The target is a bleomycin resistance protein from Phyllobacteriaceae. Its binding site centres on an exposed loop with aromatic and polar side chains, flanked by strands and short helical segments.

Target sequence: MDTTTIENCTPFVRVASMKLAIPFYSSIGFKEDWRRQFDSAFPIFLSVSRDGVRLFLSEHAGDGVLGTRLFLNVSDVDHFHAECVSNGVSVDEAPQDMAFGVRQMSLRDVDGNVLVFATPLPRRLF

The binder is an antibody Fv with a heavy chain (HC) and a light chain (LC), each numbered sequentially.

Starting design: VH: EVQLVESGGGLVQPGGSLRLSCATSGFTFIDYSLSWVRQPPGKALEWLGFINHENRDYTTEYSASVKGRFSISRDNSQSILYLQMNTLRAEDSATYYCARTEYDIVGLAYWGQGTSVTVSS VL: DIVMTQSPSSLAVSAGEKVTMSCKSSQSLRYFFSTKNLLAWYQQKPGQSPKLLIYWASKRASGVPDRFTGSGSGTDFTLTINGVQAEDLAVYYCKQLYKSSTFGGGTKLELK

Predicted complex (target, then binder):
């Protein structure tokens, strides 16, 4: 009765225009799962996913602020970077090793949301 | 200041046509969806439809009561909203309002003064 | 096709009294990741255009006096006027923005 588990996390990512946001997230392999909109003028709410990672994209100001930051672990950030380049995606920061033990890159969407993609560096042994 | 001013109302025969205008000022017109609402004398308000903003490619939606007979359009260079009414009936007699849709608050915060349409033989 | 039902159709009260009127929708107006409800209240004084009074079921629009209070959720909504004044003579409409935007039939407030 008194125990339960948190199963996963789906971040809300605020976007100003779904028309402009969808090409960006599609270009990095996120696919639309479903959408919700009351009338056609109402702010659009969209679920997108890739590789089991889900994001909620929302035009509704009450669902968050523009310009949030997400940290995503990827199995091979250099391969992901090559994928981005081949799809014509503008890279914010190219992959580099960080002092805190990851190799990371970043992308920036049209609304200034930052997606950081990182792969853990091997533990250093002497 | 936000302003909406309707015009073009008048007397029209059953089966006739009429075009209403809504002149707007005080806001960036292409950023907003705009609605038409009517009110027959002594009766309730009735939403008729709207035309979307630029981000939705100016698409339209209509109530079932007017779909196929009425059309909504906009002149973005002049900031004017239109309602084309065809095949008019006696029950279309009403005061017609234009209003700006406020999707941040999900309401119609700005209304024109209305223009009167009478469909009578 | 959301039907909005308002009651009563009219009522008469004395100045200073508390007034409550009802708006019911045929389906829930709740925004599915929020406590917000897609319902607005409008006031229309004689010979005037409608004026937005309440949005999100409970938030007063700019310039609306504190005596106006919106409440309720889901399918049942209430507009309350605490201490009716002469200038409150109007018809009050609720409106949903969930699908194909519809108004209720209105409640006419009269002062006796």
């Amino acid at each position: 009765m008194d125990t339960t588990t948190i199963e996963n996390c789906t971040p809300f990512v605020r976007v100003a225009s779904m028309k402009l946001a969808i090409p960006f997230y599609s270009s990095i392999g996120f696919k639309e799962d479903w959408r919700r909109q009351f009338d056609s003028a109402f702010p659009i709410f969209l679920s997108v996913s890739r590789d089991g990672v889900r994001l909620f994209l929302s035009e509704h100001a009450g669902d968050g602020v523009l310009g949030t930051r997400l940290f995503l672990n990827v199995s091979d950030v250099d391969h992901f970077h090559a994928e981005c380049v081949s799809n014509g995606v503008s890279v914010d920061e190219a992959p580099q090793d960080m002092a805190f033990g990851v190799r990371q890159m970043s992308l920036r969407d049209v609304d200034g949301n930052v997606l950081v993609f990182a792969t853990p560096l091997p533990r250093r042994l002497f | 200041e936000v302003q909406l001013v309707e015009s073009g109302g008048g007397l029209v025969q059953p089966g006739g046509s009429l075009r209403l205008s809504c002149a707007t000022s005080g806001f960036t017109f292409i950023d907003y969806s705009l609605s038409w609402v009517r009110q027959p004398p002594g009766k309730a308000l009735e939403w008729l439809g709207f035309i979307n903003h630029e981000n939705r490619d100016y698409t339209t939606e209509y109530s079932a009561s007017v779909k196929g007979r009425f059309s909504i359009s906009r002149d973005n260079s002049q900031s004017i909203l239109y309602l084309q009414m065809n095949t008019l009936r006696a029950e279309d007699s009403a005061t017609y309002y234009c209003a700006r849709t406020e999707y941040d608050i999900v309401g119609l915060a700005y209304w024109g003064q209305g223009t009167s349409v009478t469909v009578s033989s | 096709d959301i039907v909005m039902t308002q009651s009563p159709s009219s009522l008469a009260v004395s100045a200073g009294e508390k007034v409550t009127m009802s708006c019911k929708s045929s389906q829930s107006l709740r925004y599915f990741f929020s406590t917000k409800n897609l319902l607005a209240w409008y006031q229309q004084k004689p010979g005037q255009s409608p004026k937005l009074l309440i949005y999100w079921a409970s938030k007063r629009a700019s310039g609306v006096p504190d005596r106006f209070t919106g409440s309720g959720s889901g399918t049942d909504f209430t507009l309350t006027i605490n201490g009716v004044q002469a200038e409150d003579l109007a018809v009050y409409y609720c409106k949903q923005l969930y699908k194909s935007s519809t108004f209720g039939g209105g409640t006419k407030l009269e002062l006796k």

Every structure and every effect on binding described here is computed, and none is measured. At the start, the HC CDR-H2 loop makes polar contacts with target S17, K19, S40 and E59, while CDR-H3 and the LC loops rest against target W34, F38, F42, P43 and F45. Each trial is compared with the incumbent, the best design so far.

What happens when the LC takes F to K at position 33 and L to V at position 97?

Prediction: The pair is predicted to be damaging. LC F33 lies against target W34 and F45, whereas LC L97 only grazes target F38 and D39. The variant cannot be placed reliably, so its contacts are unknown. A charged lysine plausibly suits that aromatic patch poorly, though the swaps are not separated.

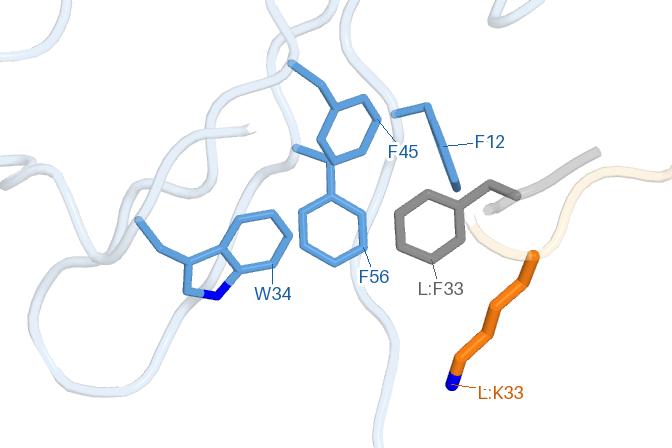
LC F to K at position 33, overlaid on the earlier pose near target F12, W34, F45 and F56, with the old side chain gray, the new one orange and the target blue. Here and below, any dashes link polar atoms that lie close in one sampled model; the text counts only contacts that most of the models share.

How about Y to M at position 103 of the HC, with Y to K at position 98 of the LC?

Prediction: These swaps are predicted to be tolerated, with little net change, and the incumbent stays. HC Y103 touches target P43, and the methionine touches A41 instead. LC K98 keeps the tyrosine's contact with target F38, presumably because the hydrocarbon stem of lysine can also lie against a ring.

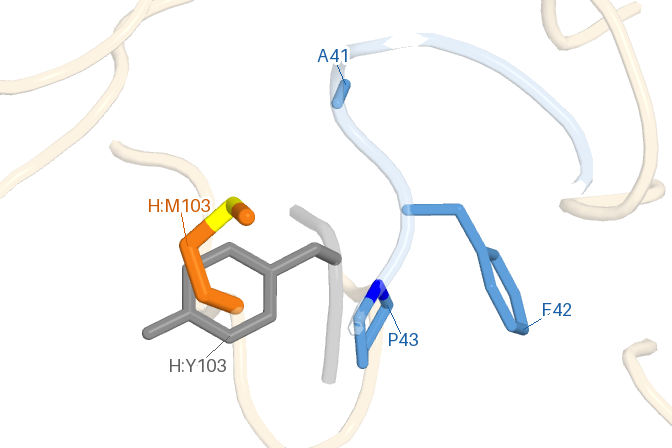
HC Y to M at position 103, beside target A41, F42 and P43.

What follows from S to G at position 33 and F to M at position 50, both in the HC?

Prediction: The expected effect is neutral, so the pair is tolerated but not kept. HC G33 gives up the serine's faint contact with target A41. HC M50 still covers A41 but loses the phenylalanine's contact with target D39, suggesting that a flexible nonpolar chain can stand in for this ring.

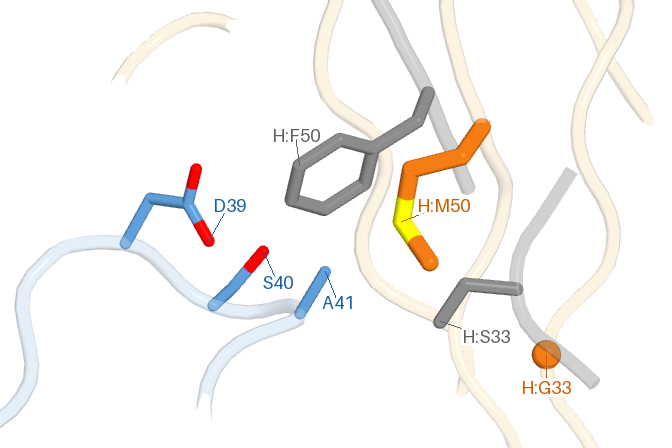
HC F to M at position 50 and S to G at position 33, near target D39, S40 and A41.

Suppose the HC takes V to Y at position 106 and the LC takes Y to K at position 98?

Prediction: This combination is predicted to be advantageous and becomes the incumbent. In CDR-H3, V106 touches only target F42, while the longer tyrosine also reaches H60. LC K98 stays against target F38 and adds a backbone-to-backbone hydrogen bond with D39. The lysine brought no net gain earlier, which points toward the tyrosine, but its partner swap differed then.

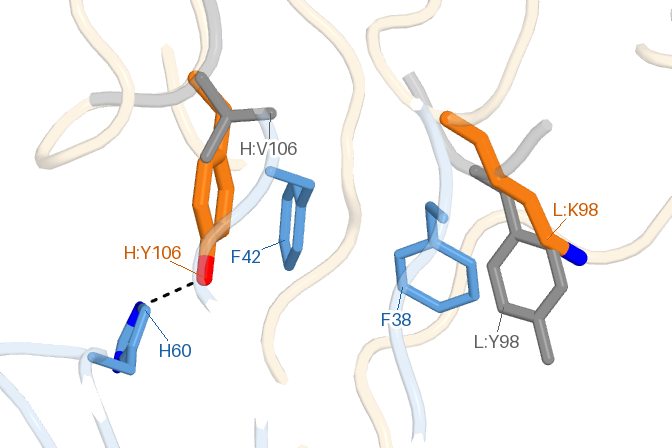
HC V to Y at position 106 and LC Y to K at position 98, with target F38, F42 and H60.

What comes of Y to M at HC position 106, together with L to S at LC position 97?

Prediction: An advantageous result is computed, and both swaps carry forward. HC M106 keeps target F42 but loses the tyrosine's contact with H60. LC S97 sits against F42, which the leucine only brushed. HC T101 also gains F42, and HC H53 hydrogen bonds to the target A41 backbone, while LC Y31 and L38 lose F42. The gain may reflect a better overall fit around that ring.

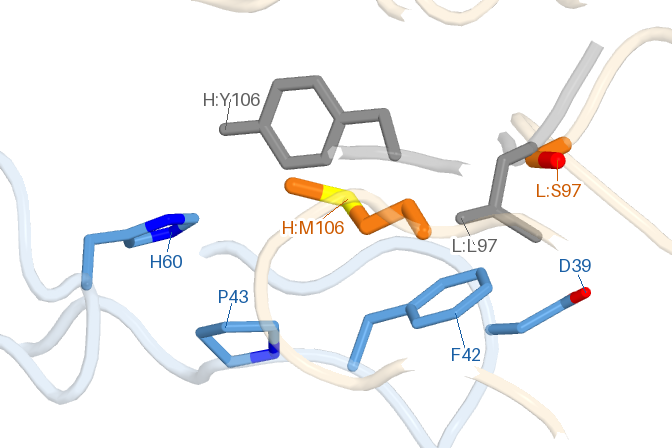
HC Y to M at position 106 and LC L to S at position 97, among target D39, F42, P43 and H60.

And with M to L at HC position 106 and K to L at LC position 98?

Prediction: The change is predicted to be severely damaging. In the incumbent, HC M106 meets target F42 and LC K98 meets target F38, but the variant has no dependable binding geometry. Leucine might seem a natural partner for either ring, yet nonpolar character alone appears insufficient. Which swap is responsible remains open.

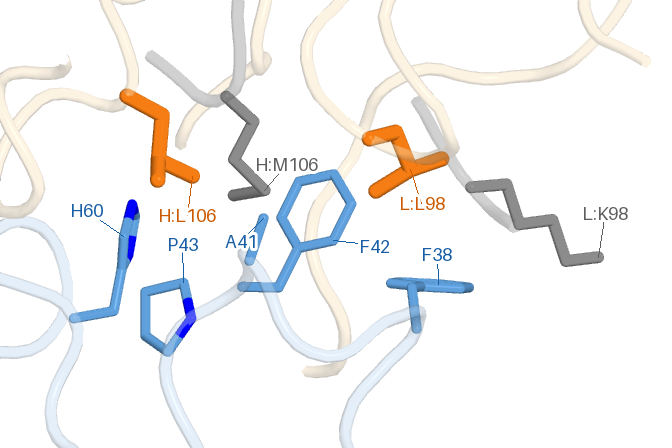
HC M to L at position 106 and LC K to L at position 98, near target F38, F42 and H60.

How does the LC respond to Y to P at position 31 and S to D at position 100?

Prediction: Together they are expected to be heavily damaging. LC Y31 lies against target F38 and H60 and hydrogen bonds to H60, while the backbone of LC S100 bonds to target D39. No trustworthy arrangement emerges for the variant. Proline removes both ring and hydroxyl and constrains CDR-L1, and the aspartate could be repelled by D39.

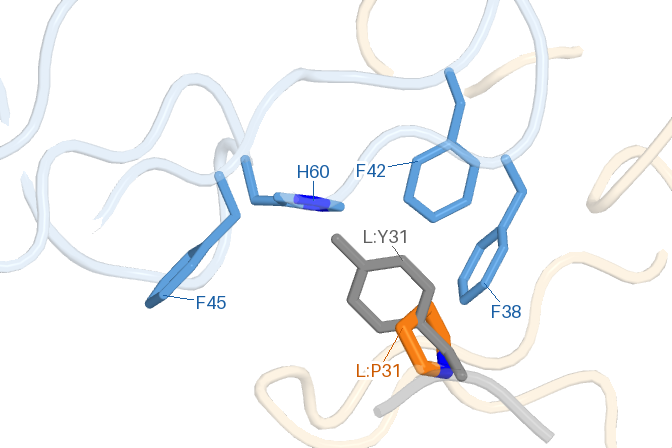
LC Y to P at position 31, beside target F38, F42, F45 and H60.

What if the LC instead takes Y to T at position 31 and S to E at position 100?

Prediction: Here too the computed outcome is strongly damaging. LC T31 only skims target F38 and D63, losing the tyrosine's hold on H60. LC E100 preserves the backbone bond to target D39, but HC N52 loses its hydrogen bond to target S40. Threonine is probably too short to replace the tyrosine, although the added acid may also contribute.

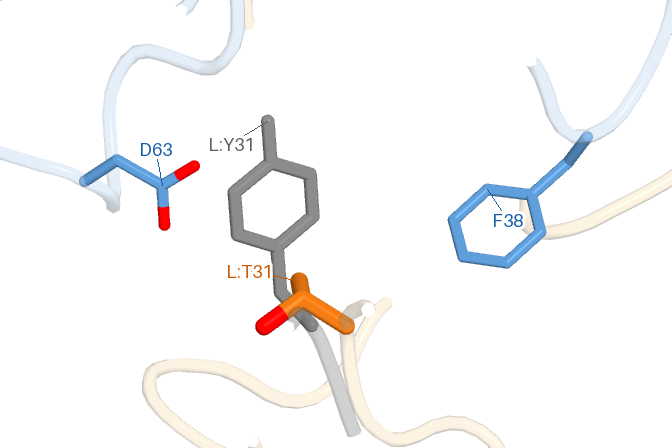
LC Y to T at position 31, with the old binder overlaid on the new pose near target F38 and D63.

Where do Y to V at position 103 and D to F at position 104 leave the HC?

Prediction: They are predicted to be damaging by a wide margin. By now HC Y103 spans target A41, F42 and P43 and hydrogen bonds to E59, whereas valine makes no lasting contact. HC F104 rests on target A61, which the aspartate hardly reached. Since methionine was tolerated at 103 in an earlier design, reach may matter more there than aromaticity.

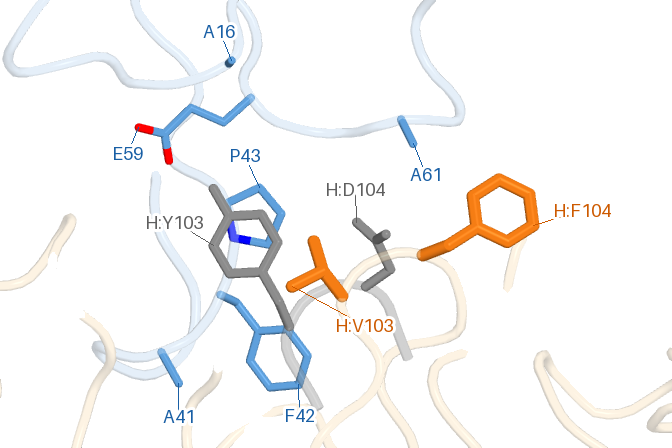
HC Y to V at position 103 and D to F at position 104, with target A41, F42, P43, E59 and A61.

What is the effect of D to T at HC position 57, plus Y to H at LC position 31?

Prediction: A large damaging effect is expected, and the modelled placement becomes uncertain. HC D57 forms a salt bridge with target K19, which neutral threonine cannot reproduce. Histidine keeps a ring at LC position 31 but lacks the length and hydroxyl with which tyrosine engages target F38 and H60. Either loss could matter.

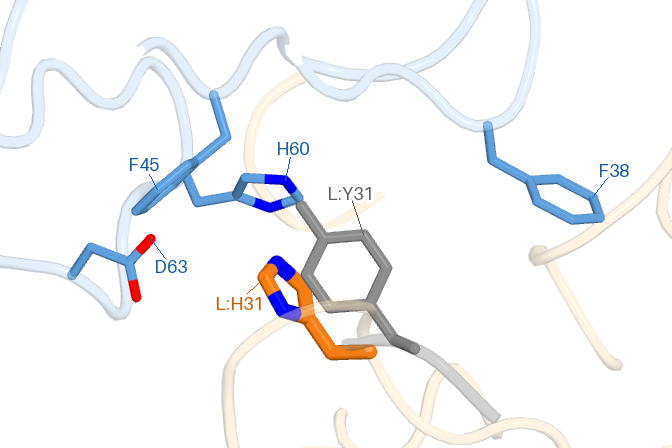
LC Y to H at position 31, near target F38, F45, H60 and D63.

Now consider M to W at HC position 106 and L to V at LC position 38: what results?

Prediction: The pair is predicted to be advantageous, giving a new incumbent. Where methionine touches target F42, the broad tryptophan ring covers F42, P43 and H60. LC V38 retains the leucine's contact with target F38 and, being smaller, may leave room for the tryptophan. HC D104 also gains hydrogen bonds to target H60 and the A61 backbone.

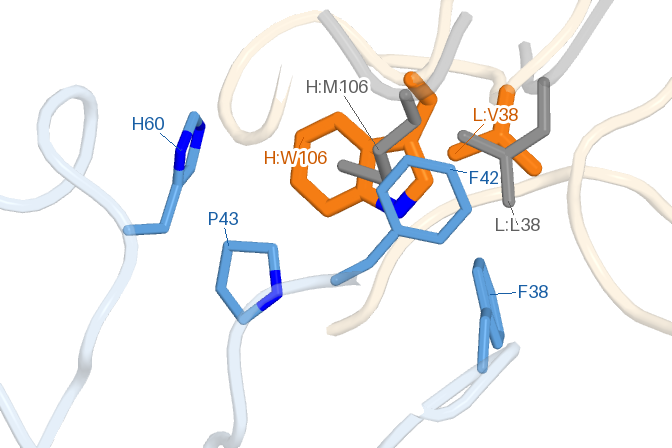
HC M to W at position 106 and LC L to V at position 38, with target F38, F42, P43 and H60.

What do F to Y at position 32 and K to R at position 99 do in the LC?

Prediction: Both together are computed to be tolerated, with essentially no change, so the incumbent stands. LC Y32 keeps the phenylalanine's contacts with target R36 and F45 and adds F38. Like the lysine, LC R99 only grazes target D39, forming no salt bridge. The extra contact brings no evident benefit.

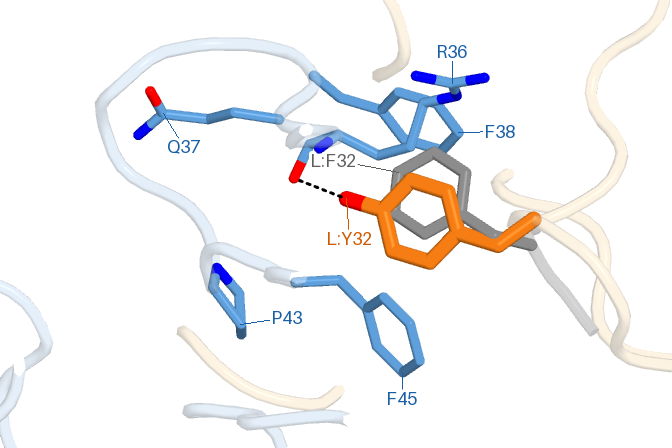
LC F to Y at position 32, beside target R36, F38 and F45.

How do T to S at position 101 and G to D at position 107 fare in the HC?

Prediction: Their predicted effect is very damaging. HC T101 presses against target F42 and HC G107 lies at its edge, but neither replacement holds a contact with the target. Serine lacks the threonine's methyl group, and aspartate brings charge toward a nonpolar ring, so both plausibly weaken the seat for F42.

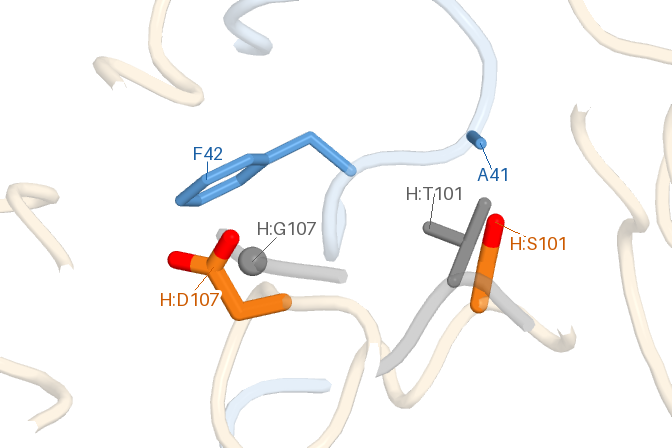
HC T to S at position 101 and G to D at position 107, near target A41 and F42.

What about R to G at HC position 56, with V to L at LC position 38?

Prediction: This variant is expected to be deeply damaging, and no convincing complex is obtained. HC R56 hydrogen bonds to the backbone of target S40 and F42, lies against I44 and forms a salt bridge with E59. Glycine offers no side chain for any of this. LC V38 touches target F38, as leucine did in earlier incumbents, so the arginine is the likelier cause, though leucine might crowd HC W106.

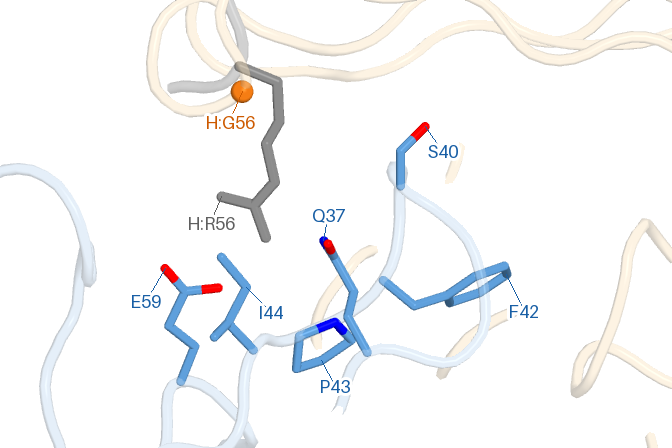
HC R to G at position 56, with target S40, F42, I44 and E59.

What happens with N to D at position 55 and G to A at position 107 of the HC?

Prediction: These swaps are predicted to be advantageous, and both are kept. HC D55 preserves the asparagine's hydrogen bond to target S17 and adds a backbone hydrogen bond with K19, although its charge sits near that of target E59. HC A107, like glycine, only brushes target F42. Elsewhere, LC Y31 gains a hydrogen bond to target D63 and LC F33 reaches F12. These mixed changes do not single out a cause.

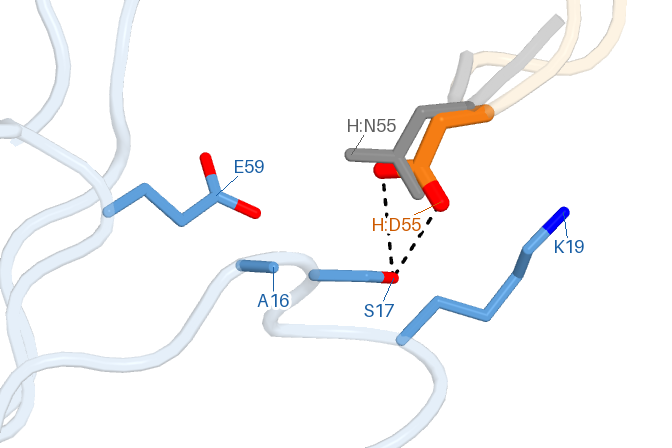
HC N to D at position 55, near target A16, S17, K19 and E59.

This incumbent is the best design overall, predicted to be far better than the start, with a confidently modelled interface. It carries HC D55, W106 and A107, and LC V38, S97 and K98.

Final design: VH: EVQLVESGGGLVQPGGSLRLSCATSGFTFIDYSLSWVRQPPGKALEWLGFINHEDRDYTTEYSASVKGRFSISRDNSQSILYLQMNTLRAEDSATYYCARTEYDIWALAYWGQGTSVTVSS VL: DIVMTQSPSSLAVSAGEKVTMSCKSSQSLRYFFSTKNVLAWYQQKPGQSPKLLIYWASKRASGVPDRFTGSGSGTDFTLTINGVQAEDLAVYYCKQSKKSSTFGGGTKLELK

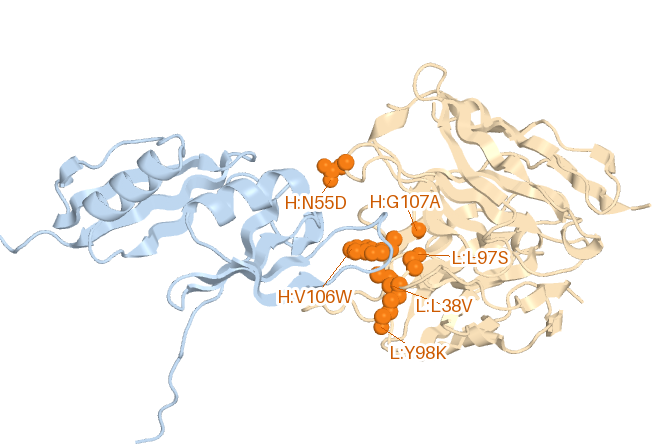
The whole final complex, with the target pale blue, the binder pale orange and the side chains that differ from the start as orange spheres.

What does this target want from a binder? The predictions favor close packing around target F38, F42, P43 and H60, with tryptophan at HC 106, threonine at HC 101, a long side chain such as tyrosine at HC 103, and compact residues at LC 38 and 97. They favor lysine at LC 98 beside target F38, tyrosine at LC 31 for target H60 and D63, and aromatic rings at LC 32 and 33 for the patch around target W34 and F45. On the polar side, they favor HC R56 for target E59 and the loop backbone, HC D57 for K19, HC D55 for S17 and HC D104 for H60.

Because the swaps come in pairs, the warnings are inferences. The predictions argue against shortening HC 56, HC 103 or LC 31, against paired leucines at HC 106 and LC 98, and against placing lysine at LC 33 or an acid at HC 107 or LC 100, where the target presents aromatic rings or a negative charge of its own.